Designing a nanobody against PII uridylyl-transferase

Target, PII uridylyl-transferase from Pasteurellaceae (possibly a single domain): MRFLNLDKTDQTEMELFALDRAGLLADVSAVFCELELNLCNAKITTIGEKAEDFFILTNKEDRALNEMERKALLERLLHILN

Starting binder, a 124-residue nanobody: QVQLVESGGGLVQAGGSLRLSCAASGRILSTYLFGWFRQAPGKEREFVAAIFWSDDDAYYADSVKGRFTISRDNAKNTVYLQMNSLKPEDTAVYYCAALDILSSALYFGRWDYWGQGTQVTVSS

Co-folded model of the target and the binder:
């Protein structure tokens, strides 16, 4: 099941496509903790050497991520995935 | 939707410089993140640099840090990649890409819009 952030569901869907590596999920989870995000649901999939992961997130107010929170998440992921 | 067209590629001697341009047309939002990627023959496409349209915060791959500079000119709807101290290993097709951080789902590793690429060849 997939929820879109523009839906009436007050959650944010995140899709991650990256080369799988040791510690990838741990690093991503640490970013969620640092940014005080709640992980509501996850689907972890590996196809060959690539991760195709889906996460449903809310912020510390249990609402969808706003623009600043989305930017912060992107910035942190750019650092750990590149 | 946005269309991206790269230019400025070419043949250059090692140690030389090139500036790539990415002209963006269509609706450009302040929430866009622009990036450069490159792909050498037989290798996977790799991240080079990124910049948010609304500010000057820039992000670089370790392999280009200190040599490449990404910048933007909002008046011209253009993103640049200044490449200095070029090495033969920088030889690749360079792609401009863009991502809207407010799209209904955040996609990492797959950006929404891509240019067709410009070839950069660095001879030894």
């Amino acid at each position: 099941m997939r929820f879109l952030n523009l839906d009436k569901t007050d959650q944010t869907e995140m899709e991650l496509f990256a080369l799988d590596r040791a510690g990838l999920l741990a690093d991503v989870s640490a970013v969620f903790c640092e940014l005080e995000l709640n992980l509501c649901n996850a689907k972890i999939t590996t196809i060959g050497e690539k991760a195709e992961d889906f996460f449903i997130l809310t912020n510390k107010e249990d609402r969808a991520l706003n623009e600043m929170e989305r930017k912060a998440l992107l910035e942190r992921l750019l650092h750990i995935l590149n | 939707q946005v269309q991206l067209v790269e230019s400025g590629g070419g043949l250059v001697q090692a140690g030389g410089s090139l500036r790539l341009s990415c002209a963006a047309s269509g609706r450009i939002l302040s929430t866009y993140l622009f990036g450069w990627f490159r792909q050498a023959p037989g290798k996977e496409r790799e991240f080079v640099a990124a910049i948010f349209w609304s500010d000057d915060d820039a992000y670089y791959a370790d392999s280009v840090k200190g040599r490449f500079t990404i910048s933007r000119d909002n008046a011209k709807n253009t993103v640049y990649l200044q490449m200095n101290s070029l090495k033969p290993e920088d030889t690749a097709v360079y792609y401009c890409a863009a991502l809207d951080i407010l799209s209904s789902a955040l996609y990492f590793g797959r950006w929404d819009y891509w240019g067709q690429g410009t070839q950069v060849t660095v001879s030894s």

The site combines a helical face of the target, from E67 to L81, with neighbouring strands that include T12 to F17 and E52. The binder's CDR2 lies against the helix, while CDR3 reaches both helix and strands. Numbering is sequential along each chain, without an antibody scheme, and mutations are always in the binder.

All structures and binding effects here come from computer prediction, not from laboratory measurement. Each variant is built on and compared with the working design, the best one so far.

1. Should the variant with L106N and F108M bind worse than the working design? Prediction: yes, far worse. Both CDR3 residues originally pair their backbones with a target strand, L106 at E13 and E15, F108 at E15 and F17. L106 also rests against target M14 and R70. The variant has no reliable placement. Losing hydrophobic bulk may undermine the pairing, though neither mutation can be blamed alone.

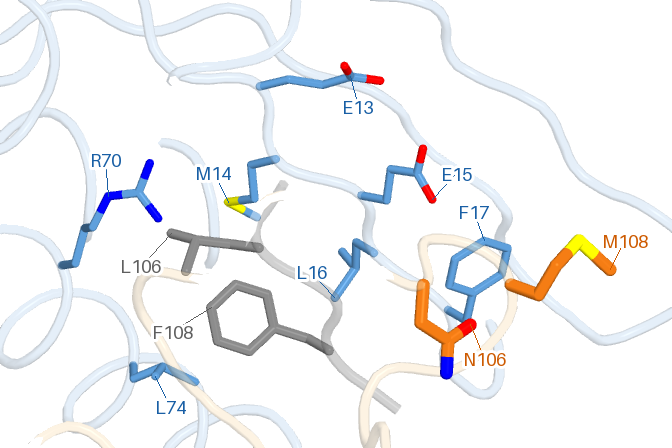
L106N and F108M laid onto the earlier pose near target E13 to F17, R70 and L74, with old side chains gray, new ones orange and target residues blue. Throughout, dashed lines are the polar contacts of just the one model drawn; some don't hold up in repeat predictions, and the text doesn't count them.

2. How does I101K affect binding? Prediction: unfavourably, and binding suffers. I101 in CDR3 lies against target K71 and L74, and its backbone hydrogen-bonds to R70. With lysine, the binder's position becomes uncertain. A positive charge probably fits poorly beside two basic residues and a leucine.

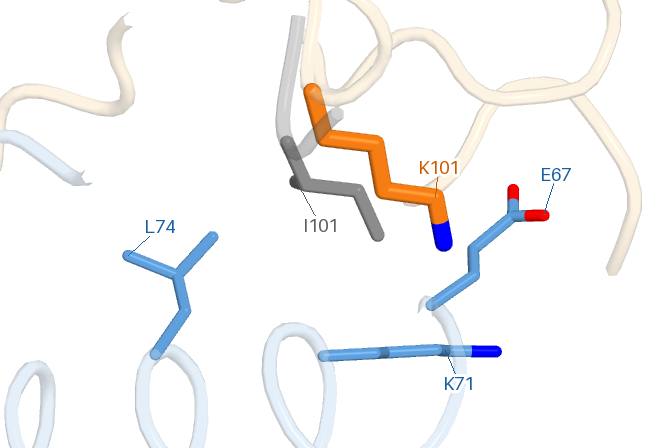
I101K with target E67, K71 and L74.

3. Is D55Y enhancing, neutral or detrimental for affinity? Prediction: strongly detrimental. D55 in CDR2 forms a salt bridge with target K71. Tyrosine is bulkier and cannot supply that charge, which may explain why no dependable complex emerges.

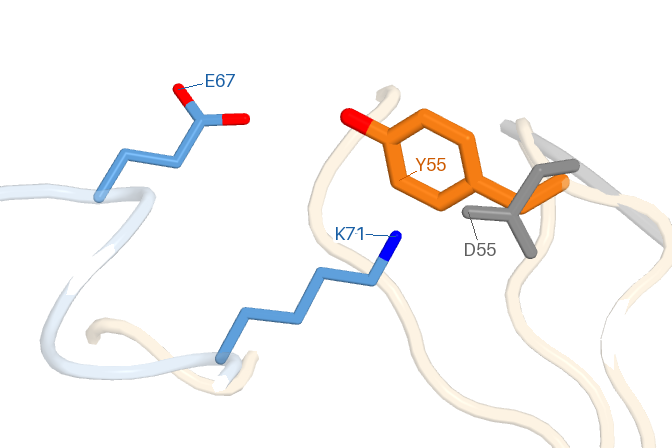
D55Y laid onto the earlier pose, with target E67 and K71.

4. Would Y59D weaken binding? Prediction: yes, greatly. Y59 in CDR2 hydrogen-bonds to target E75 and covers E75, L78 and H79. The aspartate variant cannot be placed with confidence. It likely suffers both from losing the ring and from bringing a negative charge towards E75.

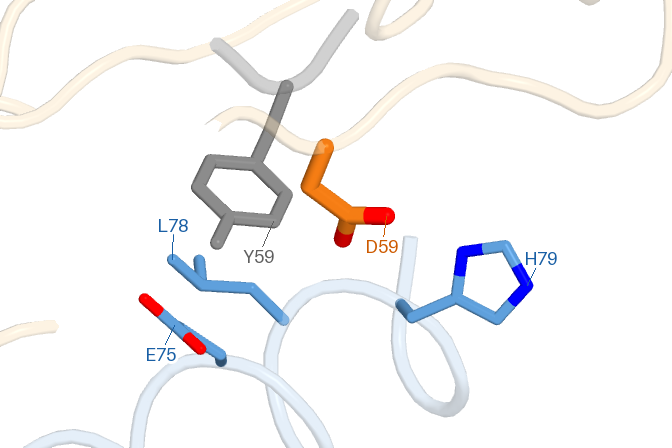
Y59D with target E75, L78 and H79.

5. What do F52V and S103T together do to binding? Prediction: it suffers badly. F52 in CDR2 leans on target K71 and E75, while the backbone of S103 in CDR3 hydrogen-bonds to R70. The variant's pose is unresolved. Valine may leave a gap, or threonine's extra methyl may crowd the loop, but the two effects cannot be separated.

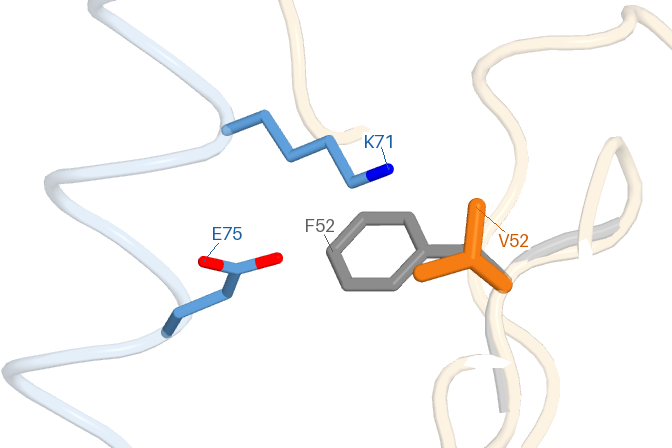
F52V laid onto the earlier pose, with target K71 and E75.

6. How should the CDR3 combination L102K, S104Y and A105N be classed? Prediction: detrimental. Beforehand, L102 touches target E67, S104 has no consistent partner, and A105 only grazes R2 and E13. No trustworthy arrangement emerges afterwards, so the contacts do not reveal which mutation is responsible.

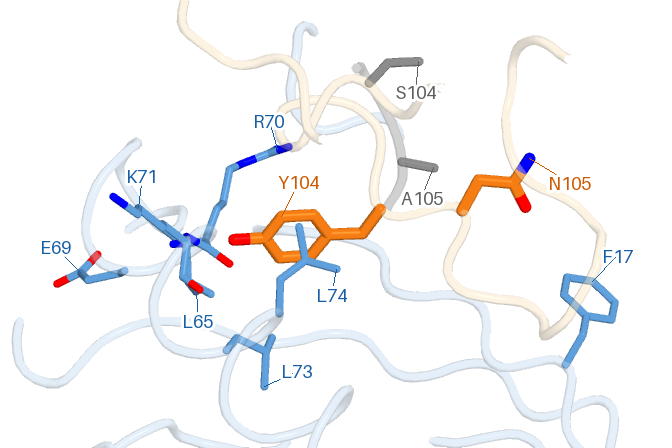
S104Y and A105N laid onto the earlier pose, with target residues including F17, R70, L73 and L74.

7. Should I101Y bind worse than the working design? Prediction: no, it should bind better. Tyrosine keeps the backbone hydrogen bond to target R70 and the contacts with K71 and L74, and now also lies against R70. Binder F108 gains a contact with target L16. An uncharged ring plausibly suits the long hydrocarbon stems of arginine and lysine. I101Y joins the working design.

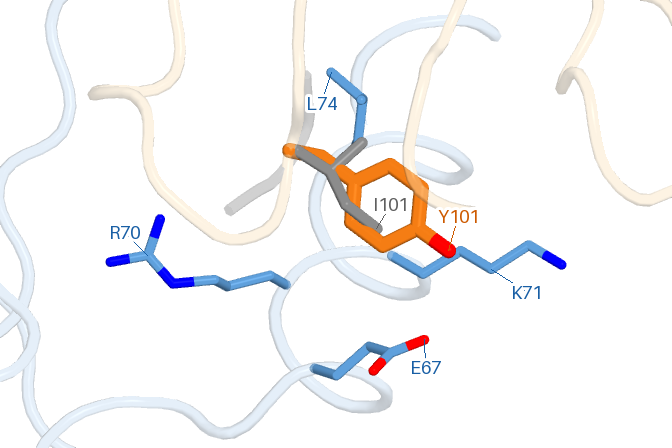
I101Y with target E67, R70, K71 and L74.

8. What is the effect of D57R with L102N? Prediction: favourable, and binding improves. In CDR2, D57 sits near the like-charged target E75, whereas R57 forms a salt bridge with it. In CDR3, N102 touches target E67 as leucine did. Turning repulsion into attraction is the likelier explanation, although neither mutation is tested alone. Both are kept.

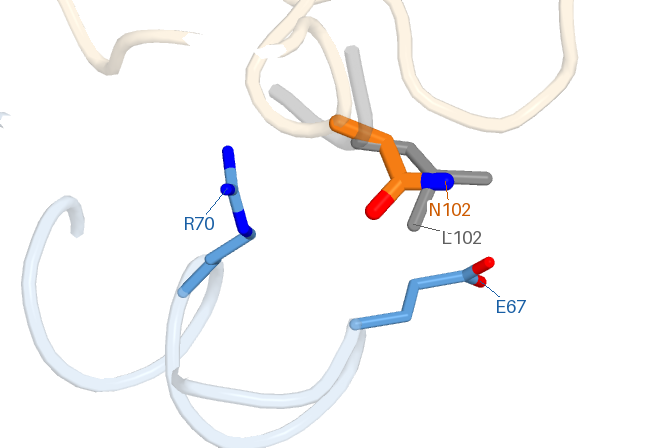
L102N with target E67 and R70.

9. Does S103G enhance affinity, reduce it or leave it alone? Prediction: it reduces it sharply. S103 hydrogen-bonds to target R70 through its backbone, which glycine could in principle also do. Yet the variant has no well-defined pose. Glycine's flexibility may loosen the CDR3 shape that presents this bond.

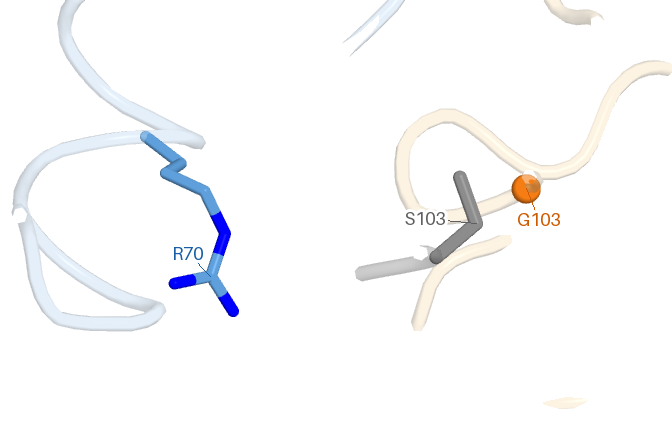
S103G with target R70.

10. Is Y107K expected to bind worse? Prediction: no, better. Both tyrosine and lysine at this CDR3 position rest against target E15. No salt bridge appears, so the contacts leave the gain unexplained, though a positive charge may suit this acidic strand. Y107K is carried forward.

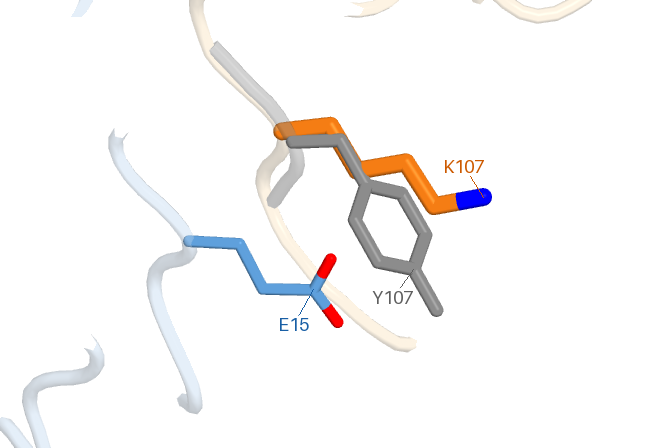
Y107K with target E15.

11. How does S103G affect binding now that the binder carries K107? Prediction: very unfavourably. Serine's backbone again holds target R70, and the glycine variant again lacks a credible placement. The repeat supports the idea that serine helps to shape the loop.

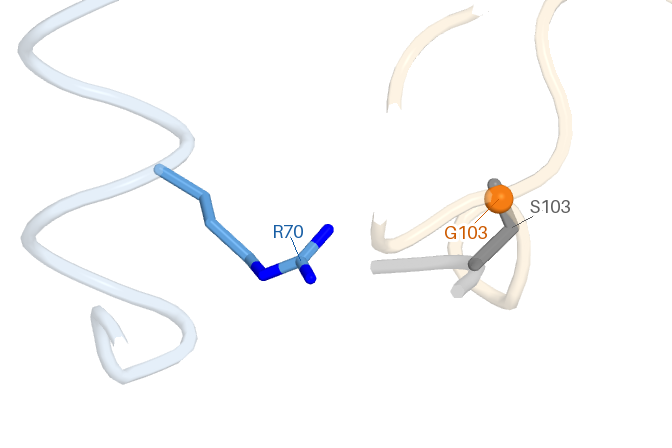
S103G laid onto the earlier pose, with target R70.

12. Are L29S, D56G and A105L together enhancing, neutral or detrimental? Prediction: strongly enhancing. Positions 29 in CDR1 and 56 in CDR2 have no lasting target contact before or after. In CDR3, A105 only brushes target E13, E15 and R70, whereas L105 settles against E13, M14 and E15. Binder N102 gains a hydrogen bond to target E67, although binder D55 comes near the like-charged E75. Fuller coverage of the strand may drive the gain, but leucine's share is not isolated. All three are kept.

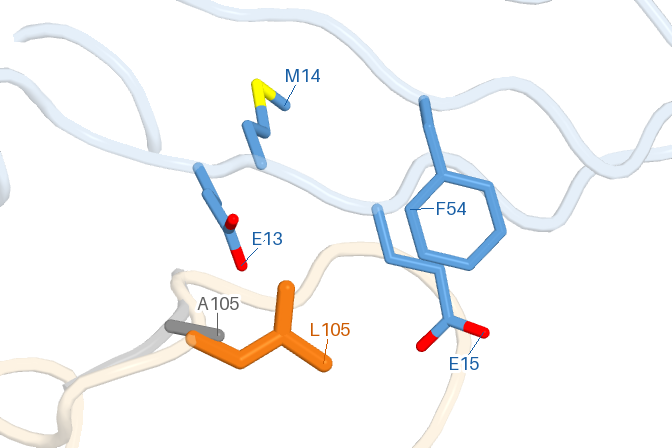
A105L with target E13, M14, E15 and F54.

13. Would Y101R with R110Q bind worse than the working design? Prediction: yes, much worse. In CDR3, Y101 covers target R70, K71 and L74, while R110 lies against F17 and forms a salt bridge with E52. The variant's docking is uncertain. Arginine at 101 brings positive charge to a basic patch, as lysine did, and glutamine cannot keep the salt bridge. Either could matter.

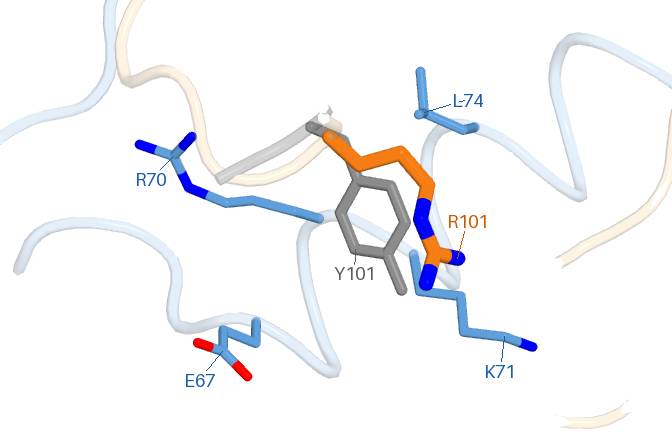
Y101R laid onto the earlier pose, with target E67, R70, K71 and L74.

14. What does Y101W do to binding? Prediction: binding suffers greatly. Tryptophan keeps target K71 and L74 and reaches E67, but loses tyrosine's contact and backbone hydrogen bond with R70. Binder N102 picks up a bond to R70, and R57 no longer sits near the like-charged K71. However, binder T31 and A50 lose touch with target E67 and L78, respectively. The larger ring seems to shift the fit along the helix.

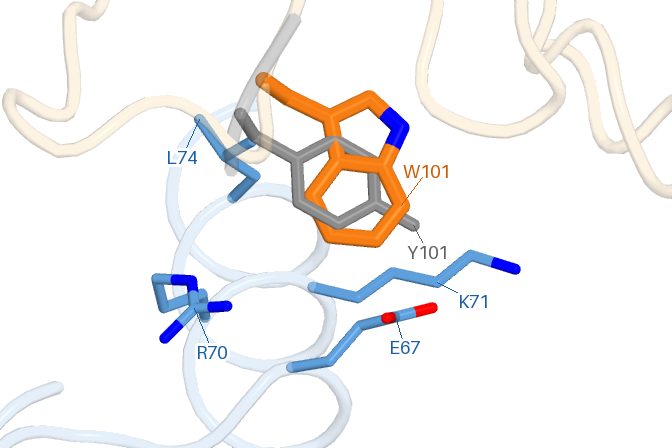
Y101W with target E67, R70, K71 and L74.

15. How do S54G and Y59E in CDR2 rate for affinity? Prediction: detrimental. G54 gives up serine's faint contact with target K71. E59 still touches target E75 and L78 and now hydrogen-bonds to H79, but replaces tyrosine's bond to E75 with a like-charge encounter. Among other shifts, binder S104 pairs with the backbone of target E13 and binder N102 loses E67. Together with Y59D, this suggests that acids are unwelcome at 59, though S54G may contribute.

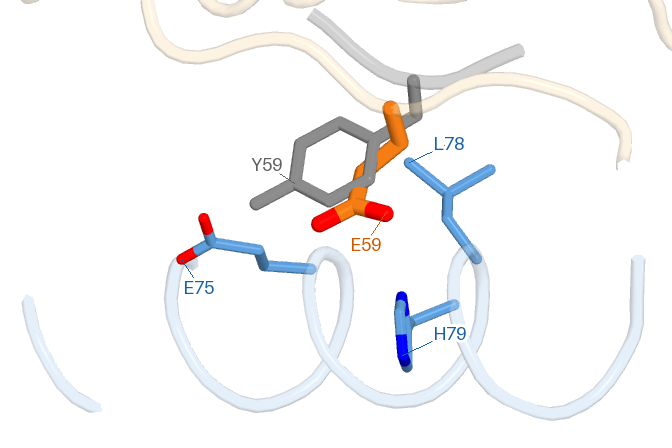
Y59E with target E75, L78 and H79.

16. Should S104T weaken binding? Prediction: yes, by a wide margin. S104 in CDR3 hardly reaches target E13, while T104 forms a backbone-to-backbone hydrogen bond with it, and binder L106 gains target L73. But binder N102 loses its hydrogen bond and contact with target E67, and binder L105 loses target M14. The branched side chain may rearrange the loop at a cost greater than the new bond repays.

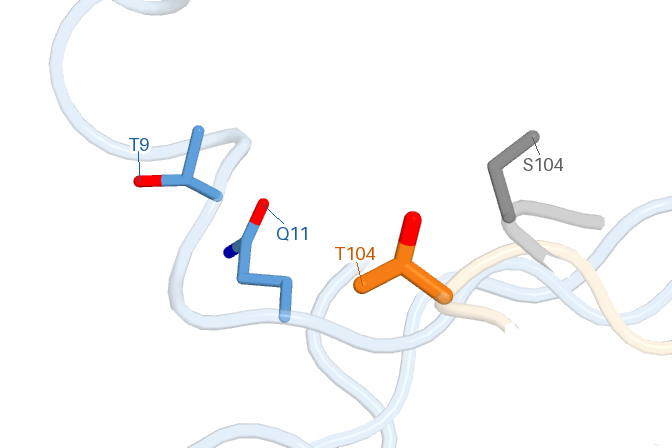
S104T with target T9 and Q11.

The best design overall is variant 12, carrying L29S, D56G, D57R, I101Y, L102N, A105L and Y107K. It is predicted to bind far better than the start, with a confidently modelled interface.

Final binder: QVQLVESGGGLVQAGGSLRLSCAASGRISSTYLFGWFRQAPGKEREFVAAIFWSDGRAYYADSVKGRFTISRDNAKNTVYLQMNSLKPEDTAVYYCAALDYNSSLLKFGRWDYWGQGTQVTVSS

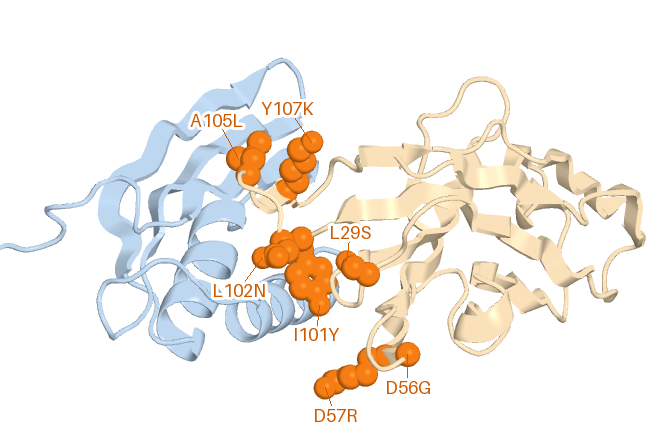
The final complex, with the target pale blue, the binder pale orange and side chains that differ from the start as orange spheres.

What does this target want from a binder? Along its strands, the predictions favor a CDR3 that pairs backbones with target E13, E15 and F17 through hydrophobic L106 and F108, which also reach the helix. The best design adds leucine at 105 over target M14, has lysine at 107 beside E15, and retains R110 for the salt bridge with E52.

On the helix, the predictions favor tyrosine at 101 against target R70, K71 and L74, with serines at 103 and 104 and an N102 that can hydrogen-bond to E67. In CDR2, they favor aromatic F52 and Y59 over target E75 and L78, and complementary charges: D55 for target K71 and R57 for target E75.

The predictions argue against positive charge or tryptophan at 101, acids at 59, tyrosine at 55, glycine at 103 and threonine at 104. Replacing F52, L106, F108 or R110 also looks risky, although each is changed only alongside another mutation.